Design review of a nanobody against nucleoid-associated protein CR997_11210

The target is the nucleoid-associated protein CR997_11210 from an Acidobacteriota bacterium. Its sequence, which may cover a single domain, is: MDLQALMAQAKNMQNDMKENLSKMAIRARSGGGMVEVVINGHKELTQIEISDEALKDPEMLPDLILAAVNVAYAEVESRVKDQFMGSLGGLDLSAISNMFKGS

The binder is a 117-residue nanobody (VHH) that starts as: DVQLVESGGGVVQPGGSLRLSCVASGYSADRMAVGWYRQAPGKEREKVAHIRINGNTSYADSAKGRFTISRDESKNTVYLQMNSLRPEDTAAYYCRALVYASGTQYWGQGTLVTVSS

Modelled complex:
């Protein structure tokens, strides 16, 4: 495996990572499901669902929304970290070893 | 584990006052949104007062001008000061907390308030 092939593999890994982040859909809930939000790997909130129960409690609703959003951000940070570590596992280290051997 | 324990209920004459306490354990009360609710016999549970994490308060129409919700961070406690009590305030009173970081809600066991002559 030459340096050019290693660079192509790294570029493919980067493109895969970007696409995987866009496809993530992380659901986060508050109040036992009174509010649910969805966030993707780019930290864009893409959906909010507010139950009829939550709508009947308008003074609590803003705190329910804030709680669901904060849960979503914490979860996406964990998921993106795991996705990055998985991508590193796909890197072909044998190509790096062969290059340093002067092959 | 988060636990909420209410206290301060009892029997009081019309026009009297009571102060309810909701003591939180396992989590800081200043990171909770806390509401007081009540349920009279044969009636649905209703919200009485609410304190948001930012400290803003709100009240049901039946409580405005008579009840005050407040938070004491040093005691990890949320209070409901009830003044000018009326027989229709007779109910079991519950505190409810929403834990901000987890989105989980908790209820206390309740404390009974009876307003009668």
């Amino acid at each position: 495996m030459d340096l050019q092939a290693l660079m192509a593999q790294a570029k493919n890994m980067q493109n895969d990572m970007k696409e995987n982040l866009s496809k993530m859909a992380i659901r986060a809930r508050s109040g036992g499901g009174m509010v649910e939000v969805v966030i993707n790997g780019h930290k864009e909130l893409t959906q909010i669902e507010i139950s009829d129960e939550a709508l009947k409690d308008p003074e609590m609703l803003p705190d329910l929304i804030l709680a669901a959003v904060n849960v979503a951000y914490a979860e996406v940070e964990s998921r993106v970290k795991d996705q990055f570590m998985g991508s590193l596992g796909g890197l072909d280290l044998s190509a790096i070893s062969n290059m340093f051997k002067g092959s | 584990d988060v636990q909420l324990v209410e206290s301060g209920g009892g029997v009081v004459q019309p026009g009297g006052s009571l102060r309810l306490s909701c003591v939180a354990s396992g989590y800081s009360a200043d990171r909770m949104a806390v509401g007081w609710y009540r349920q009279a016999p044969g009636k649905e549970r209703e919200k009485v007062a609410h304190i948001r994490i930012n400290g803003n308060t709100s009240y049901a129409d039946s409580a405005k001008g008579r009840f005050t919700i407040s938070r004491d961070e040093s005691k990890n406690t949320v209070y409901l000061q009830m003044n000018s009590l009326r027989p229709e305030d007779t109910a079991a009173y519950y505190c409810r907390a929403l834990v901000y970081a987890s989105g989980t809600q908790y209820w206390g066991q309740g404390t009974l308030v009876t307003v009668s002559s």

The site on the target is mainly helical, comprising Glu59, Met60, Pro62, Asp63, Leu64, Leu66, Ala67, Asn70 and Val71. Strand residues Arg29, Ser30 and Met34 and loop residues Gly31, Gly32 and Asp57 complete it. Numbering runs sequentially along each chain and follows no antibody scheme.

All structures and changes in binding described here are predicted, not measured. Each round mutates the parent, meaning the best design so far. The first parent is the starting nanobody, which cannot be placed on the target with confidence.

Round 1 makes p.Ser102Thr in CDR3, where the serine has no assignable partner. The predicted effect on binding is about neutral, and the parent stays. Threonine adds a methyl group and keeps the hydroxyl, but the binder's placement remains uncertain.

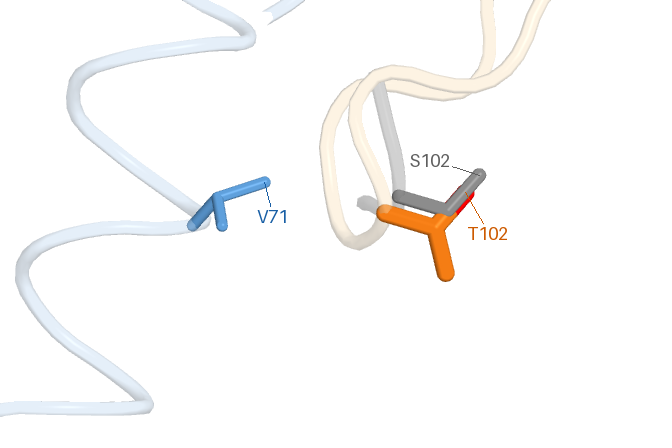
The p.Ser102Thr mutation, with the old side chain in gray, the new one in orange and target Val71 in blue. These views use one predicted model apiece and draw its polar contacts as dashes; a bond that most other predictions lack is treated as absent in the text.

Round 2 tries p.Gly103Trp at the next CDR3 position, whose contacts are also unknown. The computed verdict is destabilizing for binding, and the mutation is dropped. A bulky ring replaces the most flexible residue, though without a reliable pose no contact can explain the loss.

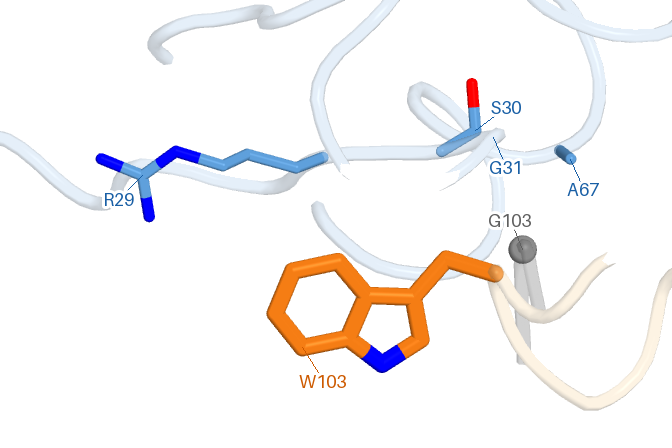
The p.Gly103Trp mutation with target Arg29, Ser30, Gly31 and Ala67.

Round 3 makes p.Val99Asn, again at a CDR3 residue with no defined contacts. Compared with the parent, the variant shows essentially no change in predicted affinity and is not kept. Exchanging a hydrophobic side chain for an amide leaves the pose unresolved.

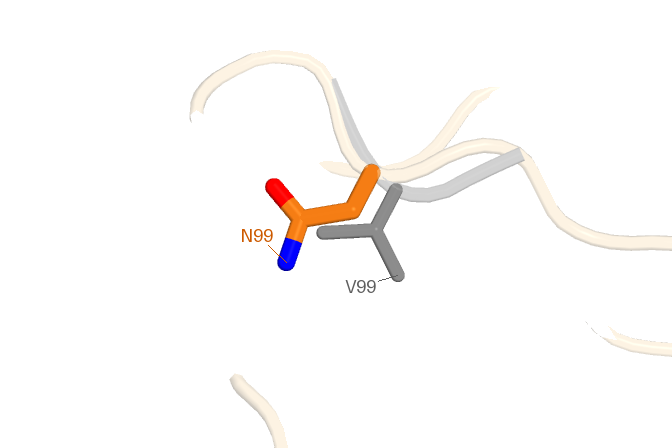
The p.Val99Asn mutation, with no target residue near enough to draw.

Round 4 combines p.Ser58Gly in CDR2 with p.Arg96Asn in CDR3, neither old residue having a known partner. The mutant's predicted binding is greatly enhanced, and it becomes the parent. The binder now has a defined pose, in which Gly58 grazes target Glu59 and Asn96 makes no consistent target contact. Removing bulk or charge may let the loops settle, but this round cannot divide the credit.

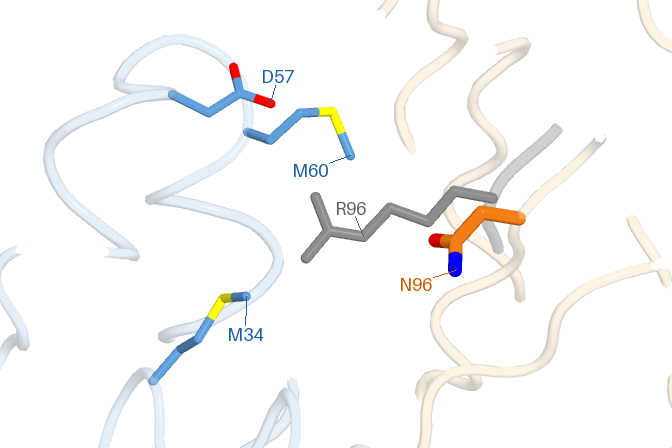
The p.Arg96Asn mutation with target Met34, Asp57 and Met60.

Round 5 makes p.Tyr100Val in CDR3, where the tyrosine lies against target Leu66 and Asn70 and hydrogen-bonds to the latter. The modelled grip tightens, and the mutation is carried forward. Val100 rests on target Ala67 and bonds to Asn70 through its own backbone, while binder Leu98 also gains contact with Ala67. The smaller, branched side chain plausibly lets the loop sit closer to the helix.

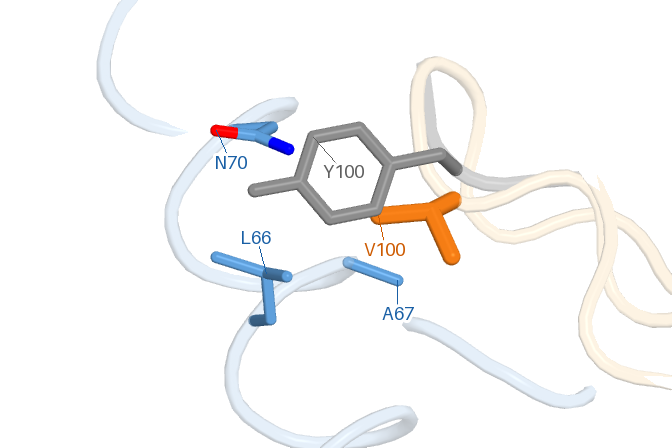
The p.Tyr100Val mutation with target Leu66, Ala67 and Asn70.

Round 6 tests the reversion p.Asn96Arg, replacing an asparagine that has no lasting target contact. The result for predicted binding is a loss relative to the parent, so Asn96 stays. Arginine finds no steady partner either. Position 96 therefore matters on its own, perhaps through the shape of CDR3, although direct contacts do not show how.

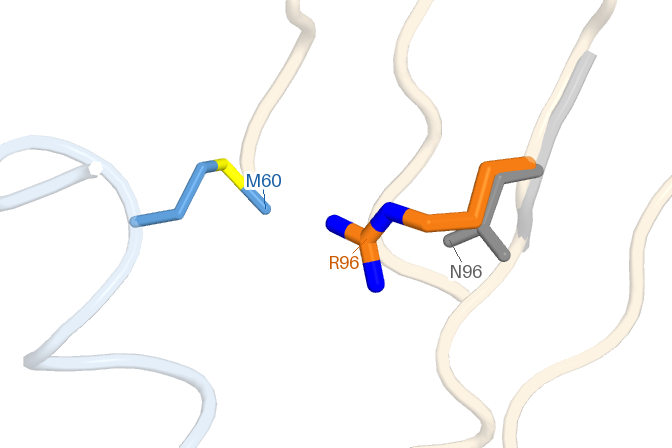
The p.Asn96Arg mutation with target Met60.

Round 7 introduces p.Ala101Asp in CDR3, where the alanine only brushes target Asn70 and Val71. The effect on predicted binding is strongly positive, and this variant is the new parent. Asp101 brushes the same residues, so contacts do not account for the gain. A short carboxylate might favor a useful loop conformation or improve longer-range electrostatics.

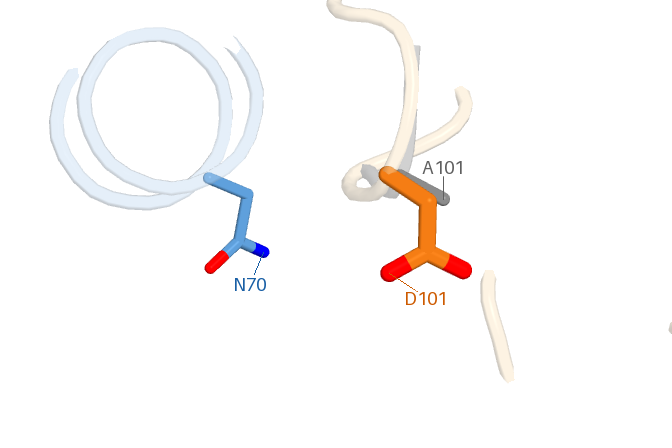
The p.Ala101Asp mutation with target Asn70.

Round 8 pairs p.Asp101Tyr with p.Gly103His. The aspartate lightly touches target Asn70 and Val71, and the glycine shares a backbone-to-backbone hydrogen bond with target Gly31. The pair is predicted to be strongly destabilizing for binding and is discarded. Tyr101 leans on Asn70 and His103 makes backbone bonds to target Gly31 and Gly32, but binder Val100 loses its bond to Asn70. The larger residues may shift the loop, though neither can be blamed alone.

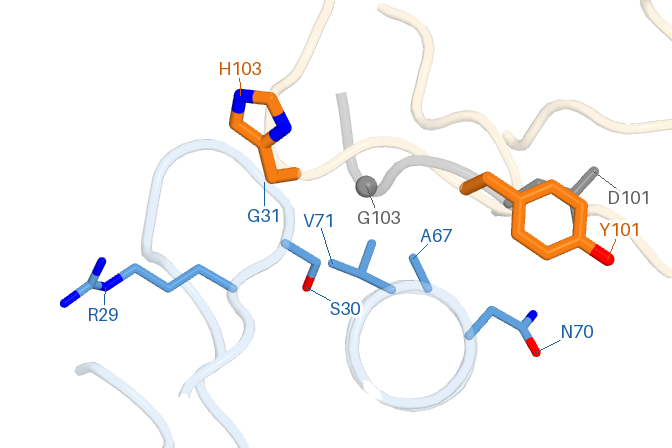
The p.Gly103His and p.Asp101Tyr mutations with target Arg29, Ser30, Gly31, Ala67, Asn70 and Val71.

Round 9 makes p.Gly58Asp and p.Asp101Ser. The glycine skims target Glu59, as the aspartate does Asn70 and Val71. Against the parent, this binder shows a large loss of predicted affinity, and neither mutation is kept. Asp58 presses on Glu59, Ser101 retains the faint contacts, and binder Gln105 reaches target Met60. Repulsion between Asp58 and Glu59, removal of Asp101, or both could be responsible.

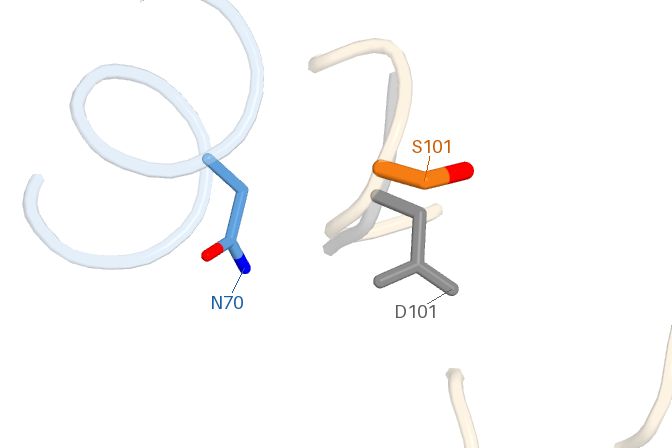
The p.Asp101Ser mutation with target Asn70.

Round 10 tries p.Gly58Leu alone, at the glycine that just reaches target Glu59. The mutant's computed binding is diminished, so Gly58 remains. Leu58 packs against Glu59, binder Lys47 forms a salt bridge with that glutamate, and binder His50 bonds to its backbone. Binder Leu98 also meets target Met60. The added contacts bring no net benefit, possibly because a side chain here crowds the glutamate and nudges the binder from a better position.

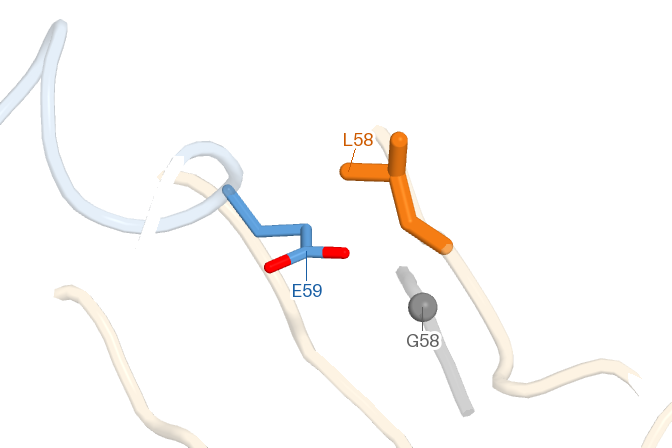
The p.Gly58Leu mutation with target Glu59.

Round 11 joins p.Gly58Glu, at the same marginal contact with Glu59, to p.Gln105Asn, at a CDR3 glutamine resting on target Gly31. The predicted grip loosens greatly, and the parent stands. Glu58 lies against Glu59, while the shorter Asn105 only grazes target Gly31 and Met60. The extra contacts of binder Lys47, His50 and Leu98 from round 10 return, but binder Arg52 loses its packing on target Asp63, and Leu98 loses Ala67. Crowding, like charges and shortened reach may all contribute.

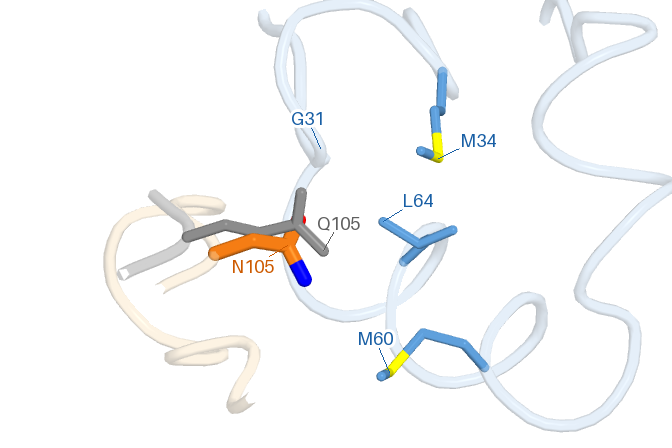
The p.Gln105Asn mutation with target Gly31, Met34, Met60 and Leu64.

Round 12 makes p.Arg52Ile in CDR2, where the arginine lies along target Pro62 and Asp63 and forms a salt bridge with the aspartate. For modelled binding, the result is a large loss relative to the parent, and Arg52 is retained. Ile52 contacts target Met60 and Asp63, and binder Val100 also reaches Asp63. The likely cost is that this carboxylate trades a positive partner for hydrophobic neighbors.

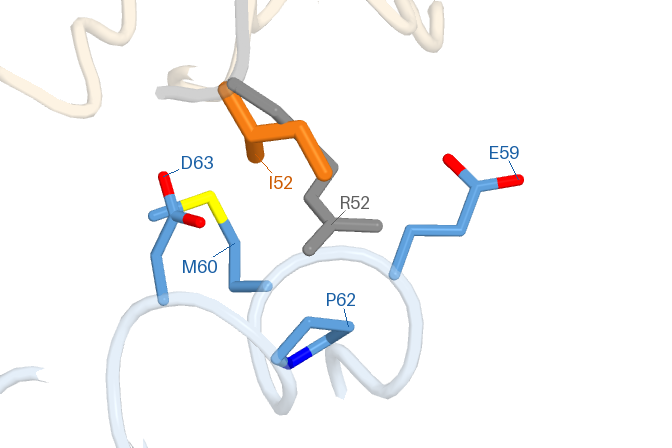
The p.Arg52Ile mutation with target Glu59, Met60, Pro62 and Asp63.

Round 13 applies p.Gly103Trp to the current parent, whose glycine bonds to the backbone of target Gly31. The predicted effect on binding is strongly negative, and the glycine stays. The variant can no longer be placed reliably. An indole ring probably does not fit where the two backbones approach so closely.

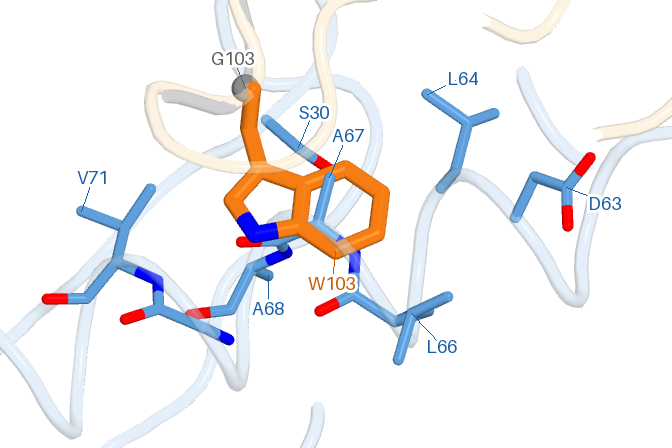
The p.Gly103Trp variant laid onto the parent's pose, with target Ser30, Asp63, Leu64, Leu66, Ala67, Ala68, Asn70 and Val71.

Round 14 makes p.Asp101Glu, at the aspartate in glancing contact with target Asn70 and Val71. The computed verdict is destabilizing for binding, and Asp101 is kept. Glutamate has the same charge and the same faint contacts. Negative charge alone thus seems insufficient, and the shorter geometry of aspartate may suit the loop better.

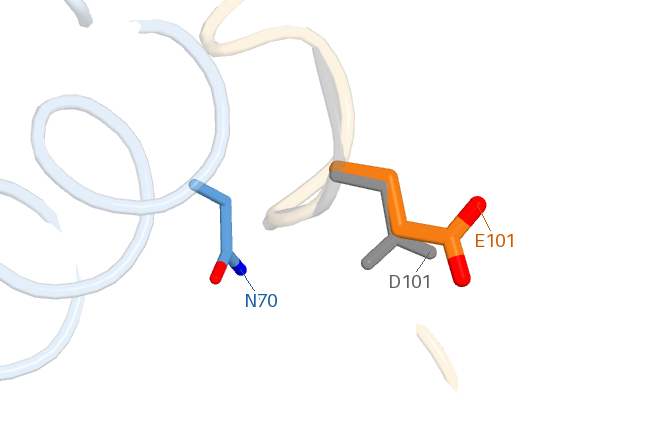
The p.Asp101Glu mutation with target Asn70.

Round 15 combines p.Leu98Trp and p.Gly103Arg in CDR3. The leucine sits against target Asp63, Leu64 and Ala67, and the glycine bonds to target Gly31. Compared with the parent, the variant shows a large drop in expected affinity and is set aside. No dependable pose remains. Added bulk at either close contact could be the cause, and the two are not separated here.

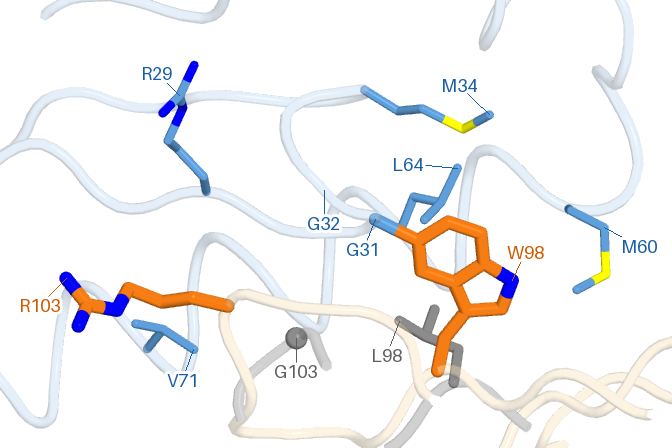
The p.Gly103Arg and p.Leu98Trp mutations with target Arg29, Gly31, Gly32, Met34, Met60, Leu64 and Val71.

Round 16 makes p.Ala33Pro in CDR1, where the alanine rests on target Asp63. The mutant's predicted binding is greatly diminished, so Ala33 stays. Pro33 keeps that contact and adds target Met60, while binder Val100 picks up packing on target Ala67. These contacts do not explain the loss. Proline restricts the backbone and removes an amide hydrogen, which may disturb the nanobody's local structure.

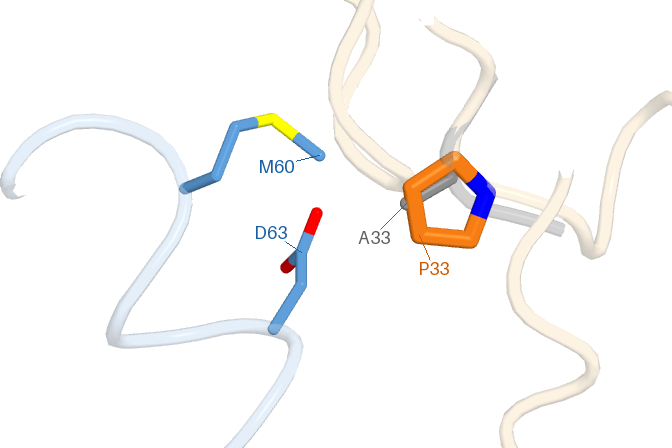
The p.Ala33Pro mutation with target Met60 and Asp63.

The best design is the one from round 7, carrying p.Ser58Gly, p.Arg96Asn, p.Tyr100Val and p.Ala101Asp. It is predicted to bind far better than the start, with a confidently modelled interface. Its sequence is: DVQLVESGGGVVQPGGSLRLSCVASGYSADRMAVGWYRQAPGKEREKVAHIRINGNTGYADSAKGRFTISRDESKNTVYLQMNSLRPEDTAAYYCNALVVDSGTQYWGQGTLVTVSS

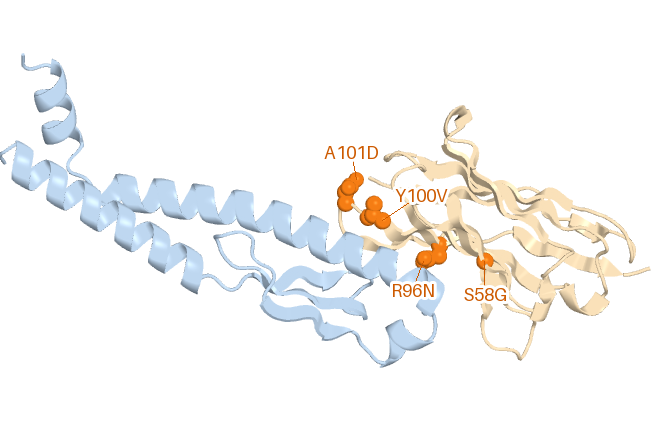
The whole final complex, with the target in pale blue, the binder in pale orange and the side chains that differ from the start as orange spheres.

The predictions favor a binder that meets the target's acidic residues with positive charge and its helix with compact side chains. Target Asp63 is central: it takes a salt bridge from binder Arg52, a hydrogen bond from the Ile53 backbone, and packing from Ala33, Ile53 and Leu98. Nearby, binder Lys47 pairs with target Asp57, and binder His50 lies on target Glu59 and Met60. The roles of Lys47, His50 and Ile53 rest on the model alone, since none is mutated.

In CDR3, the predictions favor a medium hydrophobic residue, Leu98, against target Leu64 and Ala67, and valine over tyrosine at position 100, whose backbone bonds to target Asn70. Binder Gly103 and Gln105 hold the target loop at Gly31. Three binder positions matter despite little or no contact: glycine is preferred to leucine at 58, asparagine to arginine at 96, and aspartate to alanine or glutamate at 101.

The changes to avoid are bulk at binder position 103, proline at 33 and a hydrophobic replacement for Arg52. Acids at 58, tryptophan at 98 and a shorter side chain at 105 are also suspect, though each is seen only alongside another mutation. Several variants add contacts and still lose predicted affinity, so fit and charge pairing appear to be better guides on this target than extra contact.